# Swapping side chains on a nanobody against a Nitrososphaera protein

The target is a Nitrosopumilus output domain-containing protein from Nitrososphaera: MKEIMNAVTDTFSIFGPNTSKVLMFHLENQFGLKPEDIPDKPEHFHAILQQLFGNYASSLELAICKQVRSSNPSHNSEFVRFLEHHALQEVKAA

The starting binder is a nanobody: QVQLVESGGRLVQTGGSLRLSCAASGDTSGIIIMGWFRQAPGKEREFVAAIILKSGVPYYADSVAGRFTISRDNAKNTVALQMNSLKPEDTAIYYCAAVRLDDDYELYEYWGQGTQVTVSS

Predicted structure:
Amino acid sequence: MKEIMNAVTDTFSIFGPNTSKVLMFHLENQFGLKPEDIPDKPEHFHAILQQLFGNYASSLELAICKQVRSSNPSHNSEFVRFLEHHALQEVKAA
Amino acid sequence: QVQLVESGGRLVQTGGSLRLSCAASGDTSGIIIMGWFRQAPGKEREFVAAIILKSGVPYYADSVAGRFTISRDNAKNTVALQMNSLKPEDTAIYYCAAVRLDDDYELYEYWGQGTQVTVSS
């Protein structure tokens, strides 16, 4: 769970820590997804990223998953399995 | 490989308005976010505003919320920052920035050279 939150936070902090905080605030207040619930609700997280990023959502999810596995190569959570499965199918279909 | 060019920085009086523009060129496929940062002399560079290009959803630093508006023109690969109710503390070099997602699912950041905004009292 900590690896997942670190990867999400780091991915969205490319513009600095304030961008990640603004996104996390928006996830909770606009979409009802608390940051601490992201690891347990990959379906909801995916749906939000799709709404925000459109056709880039799947590639962005793969970037997040790549970072989780880079931090812990043995990582095998439902979060990563769900996002990789969904994202790879969408990238290949495009 | 992405080049960002800002324009529109100048001297304005307190309470005035100013519009900055940034155009992206080069390999612009995969740019997912564009935005603005600023740096005043002797201070760290700070976030101002960003916009998710696909959805048009904007994000603002607390210090500029309600006064600044970021917008995009995806057909021209440009973003603009409308700055209203300017204050002397808004004086800074304003940098355009972009985040690009490549085919290997890596994120890269690109920066413009900056445009000077000076708000006189």
């Amino acid at each position: 769970m900590k690896e997942i939150m670190n990867a999400v936070t780091d991915t969205f902090s490319i513009f600095g820590p304030n961008t990640s905080k603004v996104l996390m605030f928006h996830l909770e207040n606009q979409f009802g997804l608390k940051p601490e619930d992201i690891p347990d609700k990959p379906e909801h997280f995916h749906a939000i990223l799709q709404q925000l990023f459109g056709n880039y959502a799947s590639s962005l999810e793969l970037a997040i998953c790549k970072q989780v596995r880079s931090s812990n190569p043995s990582h095998n959570s439902e979060f990563v399995r769900f996002l990789e499965h969904h994202a790879l199918q969408e990238v290949k279909a495009a | 490989q992405v080049q960002l060019v800002e324009s529109g920085g100048r001297l304005v009086q307190t309470g005035g308005s100013l519009r900055l523009s940034c155009a992206a060129s080069g390999d612009t496929s995969g740019i997912i976010i564009m935005g603005w940062f600023r740096q005043a002399p002797g201070k760290e560079r700070e976030f101002v505003a960003a916009i998710i290009l696909k959805s048009g959803v904007p994000y603002y630093a607390d210090s500029v919320a309600g006064r600044f508006t970021i917008s995009r023109d995806n057909a021209k690969n440009t973003v603009a920052l409308q700055m209203n109710s300017l204050k002397p503390e808004d004086t800074a070099i304003y940098y355009c920035a972009a985040v690009r997602l490549d085919d290997d699912y890596e994120l890269y950041e690109y920066w413009g050279q900056g445009t000077q905004v000076t708000v006189s009292s």

The site is mostly helical. The target's Phe15 sits in a loop and meets the binder's Ile33, Phe37, Ala50, Ala97 and Val99. The target's Ile14, Leu52, Phe53 and Tyr56 offer more hydrophobic surface, and its Lys66 offers a positive charge.

Numbering runs sequentially along each chain, and the nanobody's binding loops are called CDR1, CDR2 and CDR3. Every structure and outcome here is computed, and none is measured.

## Val99Met

Val99 in CDR3 rests against the target's Ile14 and Phe15. What does a longer methionine do? By the model, the chance of binding hardly changes. Met99 touches the same residues, suggesting that either hydrophobic side chain serves. Valine stays.

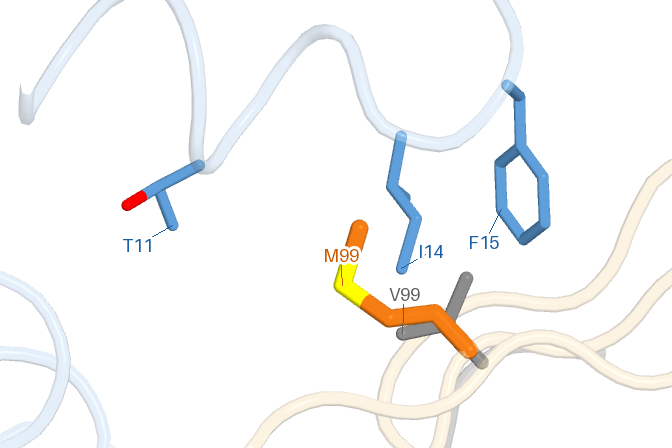
Val99Met beside the target's Thr11, Ile14 and Phe15, with the old side chain gray, the new one orange and target residues blue. These views use one predicted model apiece and draw its polar contacts as dashes; the discussion ignores those that don't recur across predictions.

## Ile33Arg/Tyr59Pro

Ile33 in CDR1 touches the target's Phe15 and Phe53, while Tyr59 in CDR2 lies along the target's Val22, Leu23 and His26. Can arginine and proline stand in? The model finds this mutant far less likely to bind and cannot place it reliably. A charge among aromatic rings or proline's constrained backbone could be responsible.

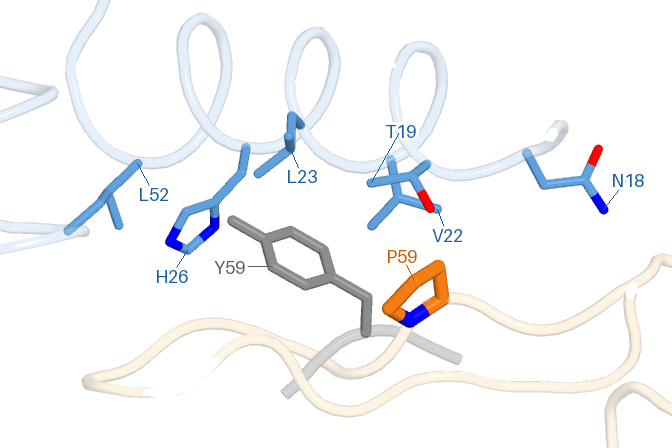
Tyr59Pro with the target's Thr19, Val22, Leu23 and His26.

## Tyr59Glu/Tyr105Ile

Tyr105 in CDR3 covers the target's Ser59, Leu62 and Ala63. What if it becomes isoleucine while Tyr59 becomes glutamate? Predicted binding is far less likely, and the new contacts are uncertain. Both swaps take a broad ring off a helical surface, so either may contribute.

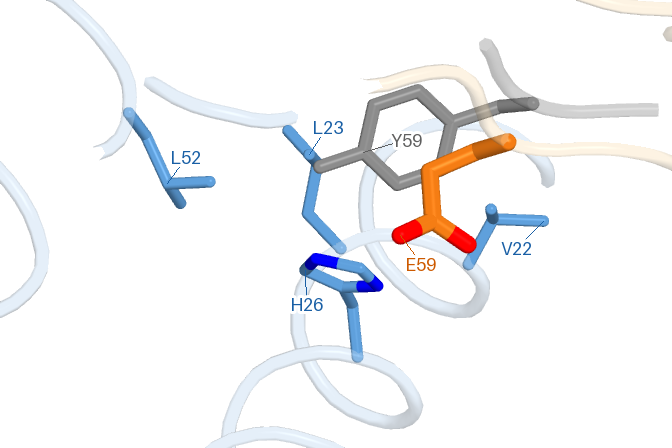
Tyr59Glu near the target's Val22, Leu23, His26 and Leu52.

## Val57Thr

Val57 in CDR2 leans on the target's Leu52. Does a hydroxyl matter here? The mutant is about as likely to bind, by the model. Thr57 keeps that contact, probably because it resembles valine in shape, and also reaches the target's His26. The swap is not kept.

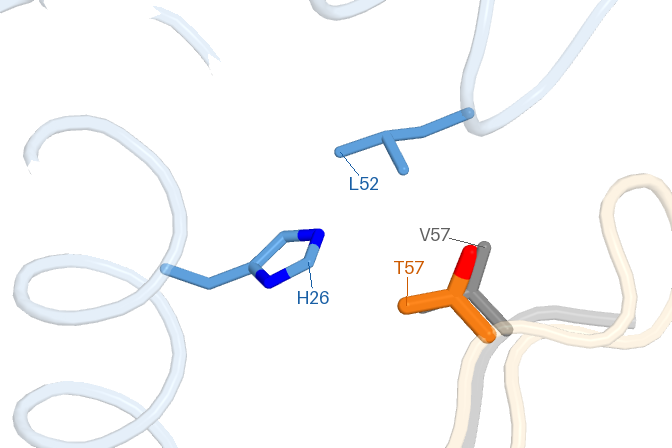
Val57Thr beside the target's His26 and Leu52.

## Ala50Ile/Ile52Val/Leu107Trp

In CDR2, Ala50 meets the target's Phe15, and Ile52 meets the target's Leu52 and Phe53. Leu107 in CDR3 touches the target's Thr11. How does resizing all three play out? Binding becomes far less likely in the model, with no dependable arrangement. All three remain hydrophobic, which points to a problem of shape.

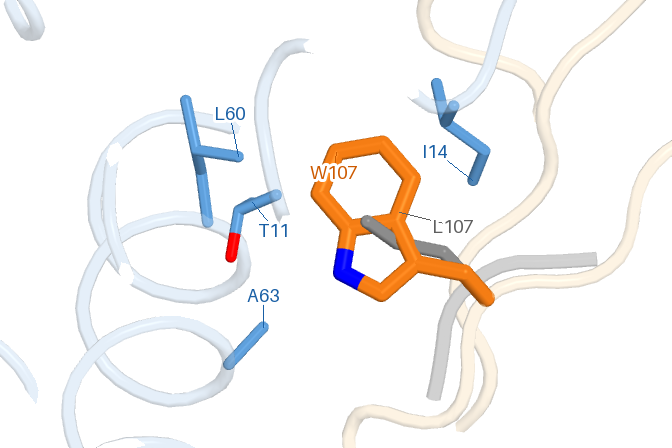
Leu107Trp with the target's Thr11, Ile14, Leu60 and Ala63.

## Ile33Arg/Tyr105Asp

Can charges replace Ile33, against the target's Phe15 and Phe53, and Tyr105, against the target's helix around Leu62? This mutant is predicted to be far less likely to bind. Its placement is unresolved, but pulling charged groups out of water onto largely nonpolar surfaces is plausibly costly.

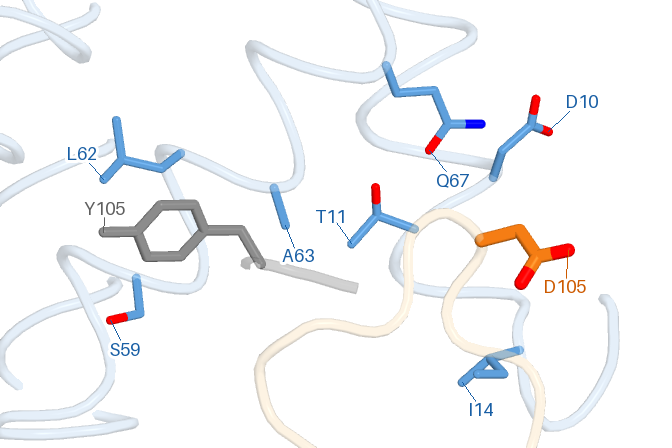
Tyr105Asp, laid onto the earlier design's pose, with target residues including Ser59, Leu62 and Ala63.

## Leu101Ser

Leu101 in CDR3 sits against the target's Ser59 and Leu60. How does a small, polar serine fare? By the model, the mutant is less likely to bind. No trustworthy complex emerges, though serine is probably too short to cover the surface that leucine does.

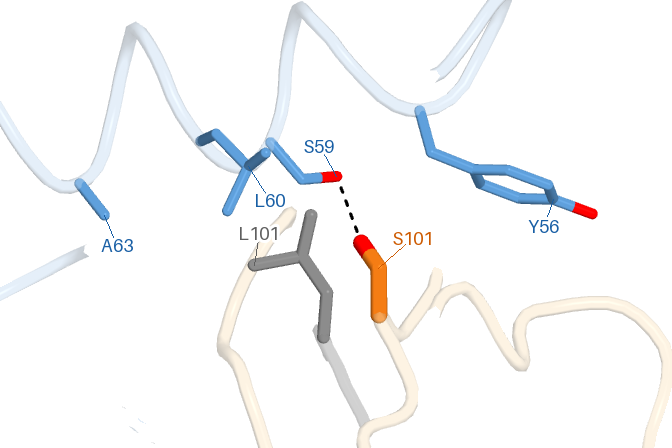
Leu101Ser near the target's Tyr56, Ser59, Leu60 and Ala63.

## Ile52Val

What happens when Ile52, against the target's Leu52 and Phe53, becomes valine with no other swap? The model rates binding far less likely and settles on no clear placement. Valine is just one carbon smaller, so the fit here may be very close. This swap could also account for the earlier triple mutant's result.

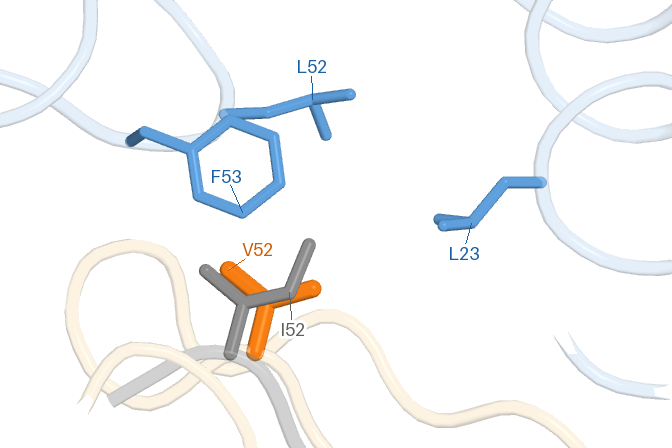
Ile52Val beside the target's Leu23, Leu52 and Phe53.

## Ile52Val/Val99Leu/Tyr108Leu

In CDR3, Val99 contacts the target's Ile14 and Phe15, and Tyr108 only grazes that Ile14. What do leucines at both positions do alongside Ile52Val? Compared with the starting design, predicted binding is far less likely. The contacts cannot be read reliably, but Ile52Val alone seems enough to explain the drop.

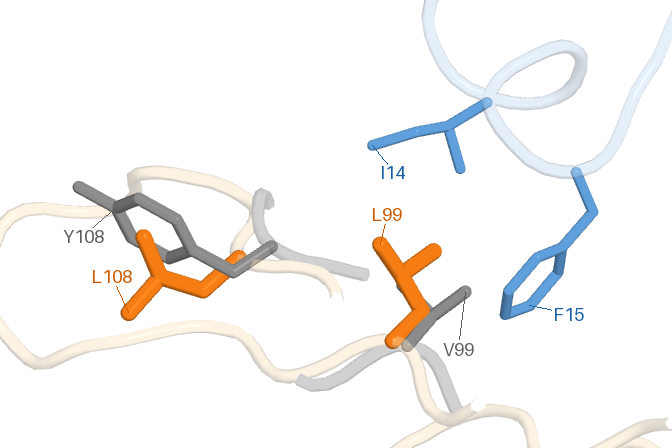
Val99Leu and Tyr108Leu with the target's Ile14 and Phe15.

## Gly30Ile/Tyr105Thr

Gly30 in CDR1 makes a backbone hydrogen bond to the target's Tyr56, and Tyr105 lies on the target's Ser59, Leu62 and Ala63. Do branched side chains suit these spots? The mutant is far less likely to bind, by the model, and its geometry is uncertain. Isoleucine may distort the loop, or threonine may cover too little helix.

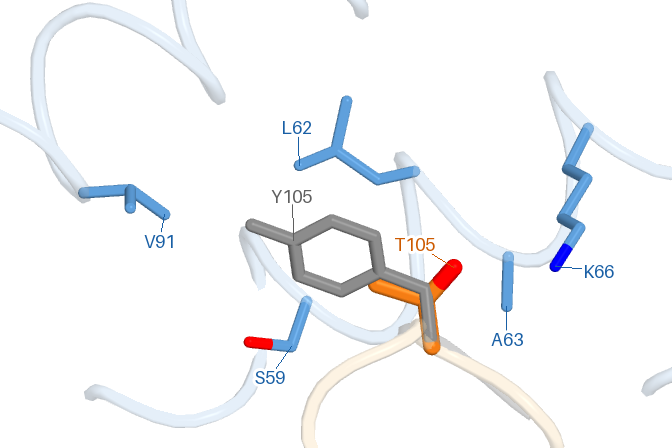
Tyr105Thr near the target's Ser59, Leu62, Ala63, Lys66 and Val91.

## Ile52Trp

Would tryptophan in place of Ile52 suit the target's Leu52 and Phe53? Modelled binding is far less likely, with no convincing complex. Since smaller and larger side chains both lose ground, this position appears to need something close to isoleucine's shape.

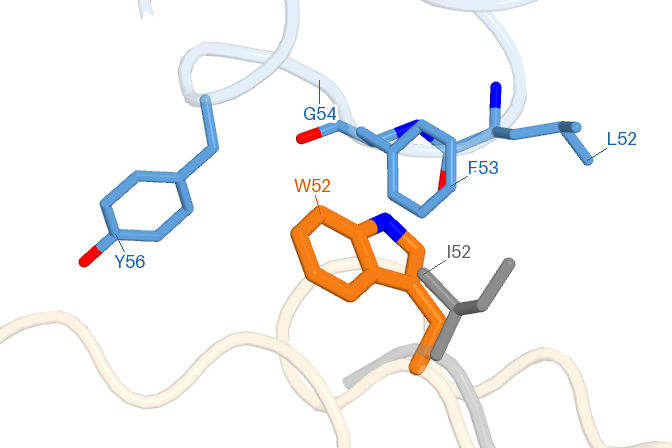
Ile52Trp with the target's Leu52, Phe53, Gly54 and Tyr56.

## Leu101Ile/Tyr108Ser

Leu101 touches the target's Ser59 and Leu60, while Tyr108 skims the target's Ile14. What about isoleucine and serine? This mutant is more likely to bind, by the model, and replaces the start as the best design so far.

Both positions keep their contacts, and the binder's Glu109 now reaches the target's Phe15. Different branching or the removal of a little-used ring may help CDR3 settle, but neither swap is tested alone.

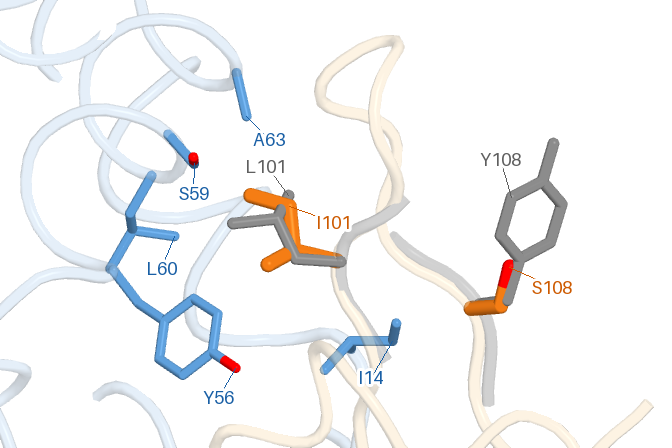
Leu101Ile and Tyr108Ser with the target's Ile14, Tyr56, Ser59, Leu60 and Ala63.

## Ile32Leu/Lys54Glu/Val99Leu

Ile32 in CDR1 meets the target's Phe53 and Tyr56. Lys54 in CDR2 rests on the target's Phe53 and Gly54 and hydrogen-bonds to its Asn55. What follows from swapping both, along with Val99 beside the target's Ile14 and Phe15? The predicted chance of binding stays about level, so these swaps are not kept.

The new side chains pack against the same residues, but the hydrogen bond disappears and the binder's Ile101 loses the target's Leu60. Those contacts may be dispensable, or the swaps may offset each other.

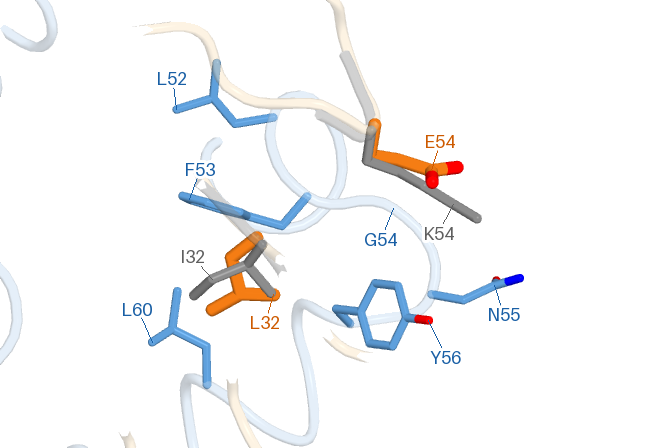
Lys54Glu and Ile32Leu with target residues including Phe53, Gly54, Asn55 and Tyr56.

## Ser29Asp/Lys54Ala/Glu106Asp

Ser29 in CDR1 brushes the target's Tyr56, Lys54 spans the target's Phe53 to Asn55, and Glu106 in CDR3 forms a salt bridge with the target's Lys66. How do two aspartates and an alanine compare? The model makes binding more likely, and this becomes the best design so far.

Asp29 remains peripheral, Ala54 touches only the target's Phe53, and Asp106 keeps the salt bridge. The binder's Glu109 loses the target's Phe15. These contacts do not explain the gain, and no single swap can be credited.

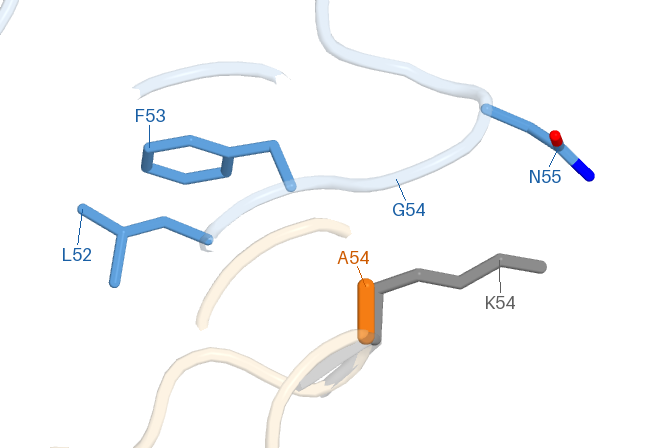
Lys54Ala beside the target's Leu52, Phe53, Gly54 and Asn55.

## Gly30Val/Ser55Ala/Tyr59Arg

Gly30 hydrogen-bonds to the target's Tyr56, and Ser55 in CDR2 bonds to the backbone of the target's Leu52 through both backbone and hydroxyl. Tyr59 now lies on the target's Thr19 and Val22. What if all three change? Binding is far less likely, by the model, and the swaps are dropped. Without a reliable structure, a strained loop, the missing hydroxyl and a charge replacing a ring are all possible causes.

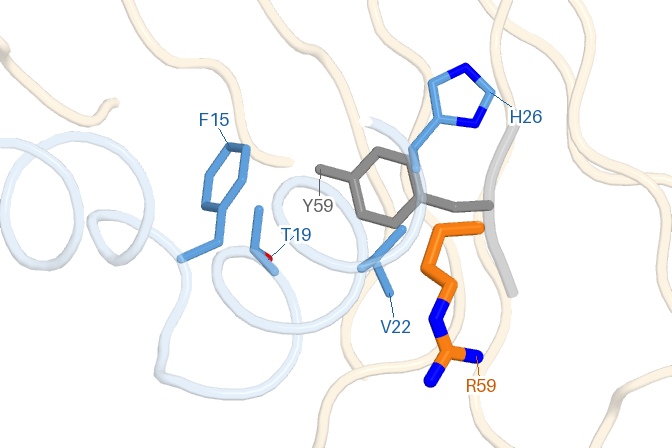
Tyr59Arg near the target's Phe15, Thr19, Val22 and His26.

## Glu109Leu

Glu109 in CDR3 lies against the target's Ile14. What does leucine do there? The model finds this mutant more likely to bind, and the swap is kept. Leu109 touches the target's Ile14 and Phe15, the binder's framework Phe47 gains that same Phe15, and the binder's Tyr59 regains the target's Leu23. A nonpolar side chain probably suits this greasy patch better than a carboxylate.

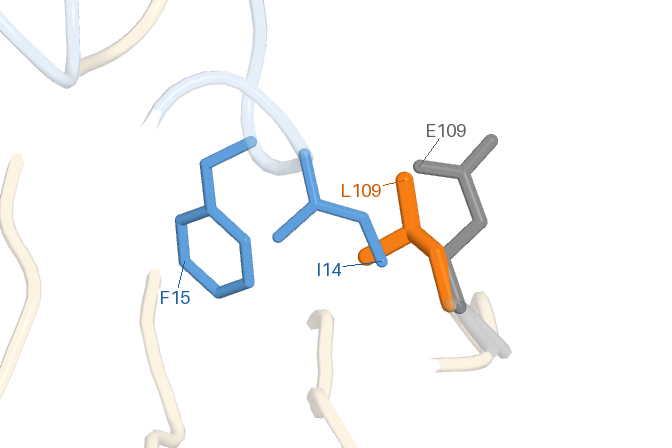
Glu109Leu beside the target's Ile14 and Phe15.

## Ser29Asp/Lys54Ala/Leu101Ile/Glu106Asp/Tyr108Ser/Glu109Leu

The overall best design carries these six swaps and, by the model, is far more likely to bind than the start, with a confidently predicted interface.

Its sequence is: QVQLVESGGRLVQTGGSLRLSCAASGDTDGIIIMGWFRQAPGKEREFVAAIILASGVPYYADSVAGRFTISRDNAKNTVALQMNSLKPEDTAIYYCAAVRIDDDYDLSLYWGQGTQVTVSS

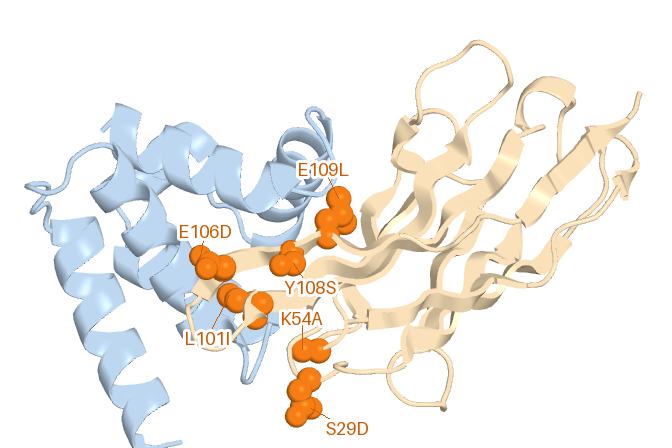
The whole final complex, with the target pale blue, the binder pale orange and side chains that differ from the start as orange spheres.

## What this target wants

The predictions favor hydrophobic cover for the target's Ile14 and Phe15, supplied by the binder's Ile33, Phe37, Phe47, Ala50, Ala97, Val99 and Leu109. Methionine is also tolerated at binder position 99. Around the target's Leu52, Phe53 and Tyr56, they favor the binder's Ile52, an aliphatic residue at 32, and the hydrogen bonds from Gly30 and Ser55. Position 54 does not need lysine.

Along the target's helices, the preferred binder has tyrosines at 59 and 105, a branched hydrophobic residue at 101, and an acid at 106 facing the target's Lys66.

The clearest things to avoid in the binder are resizing Ile52 and putting serine at 101. The predictions also disfavor arginine at 33 and replacing Gly30, Ser55, Tyr59 or Tyr105, though that evidence comes only from combined swaps.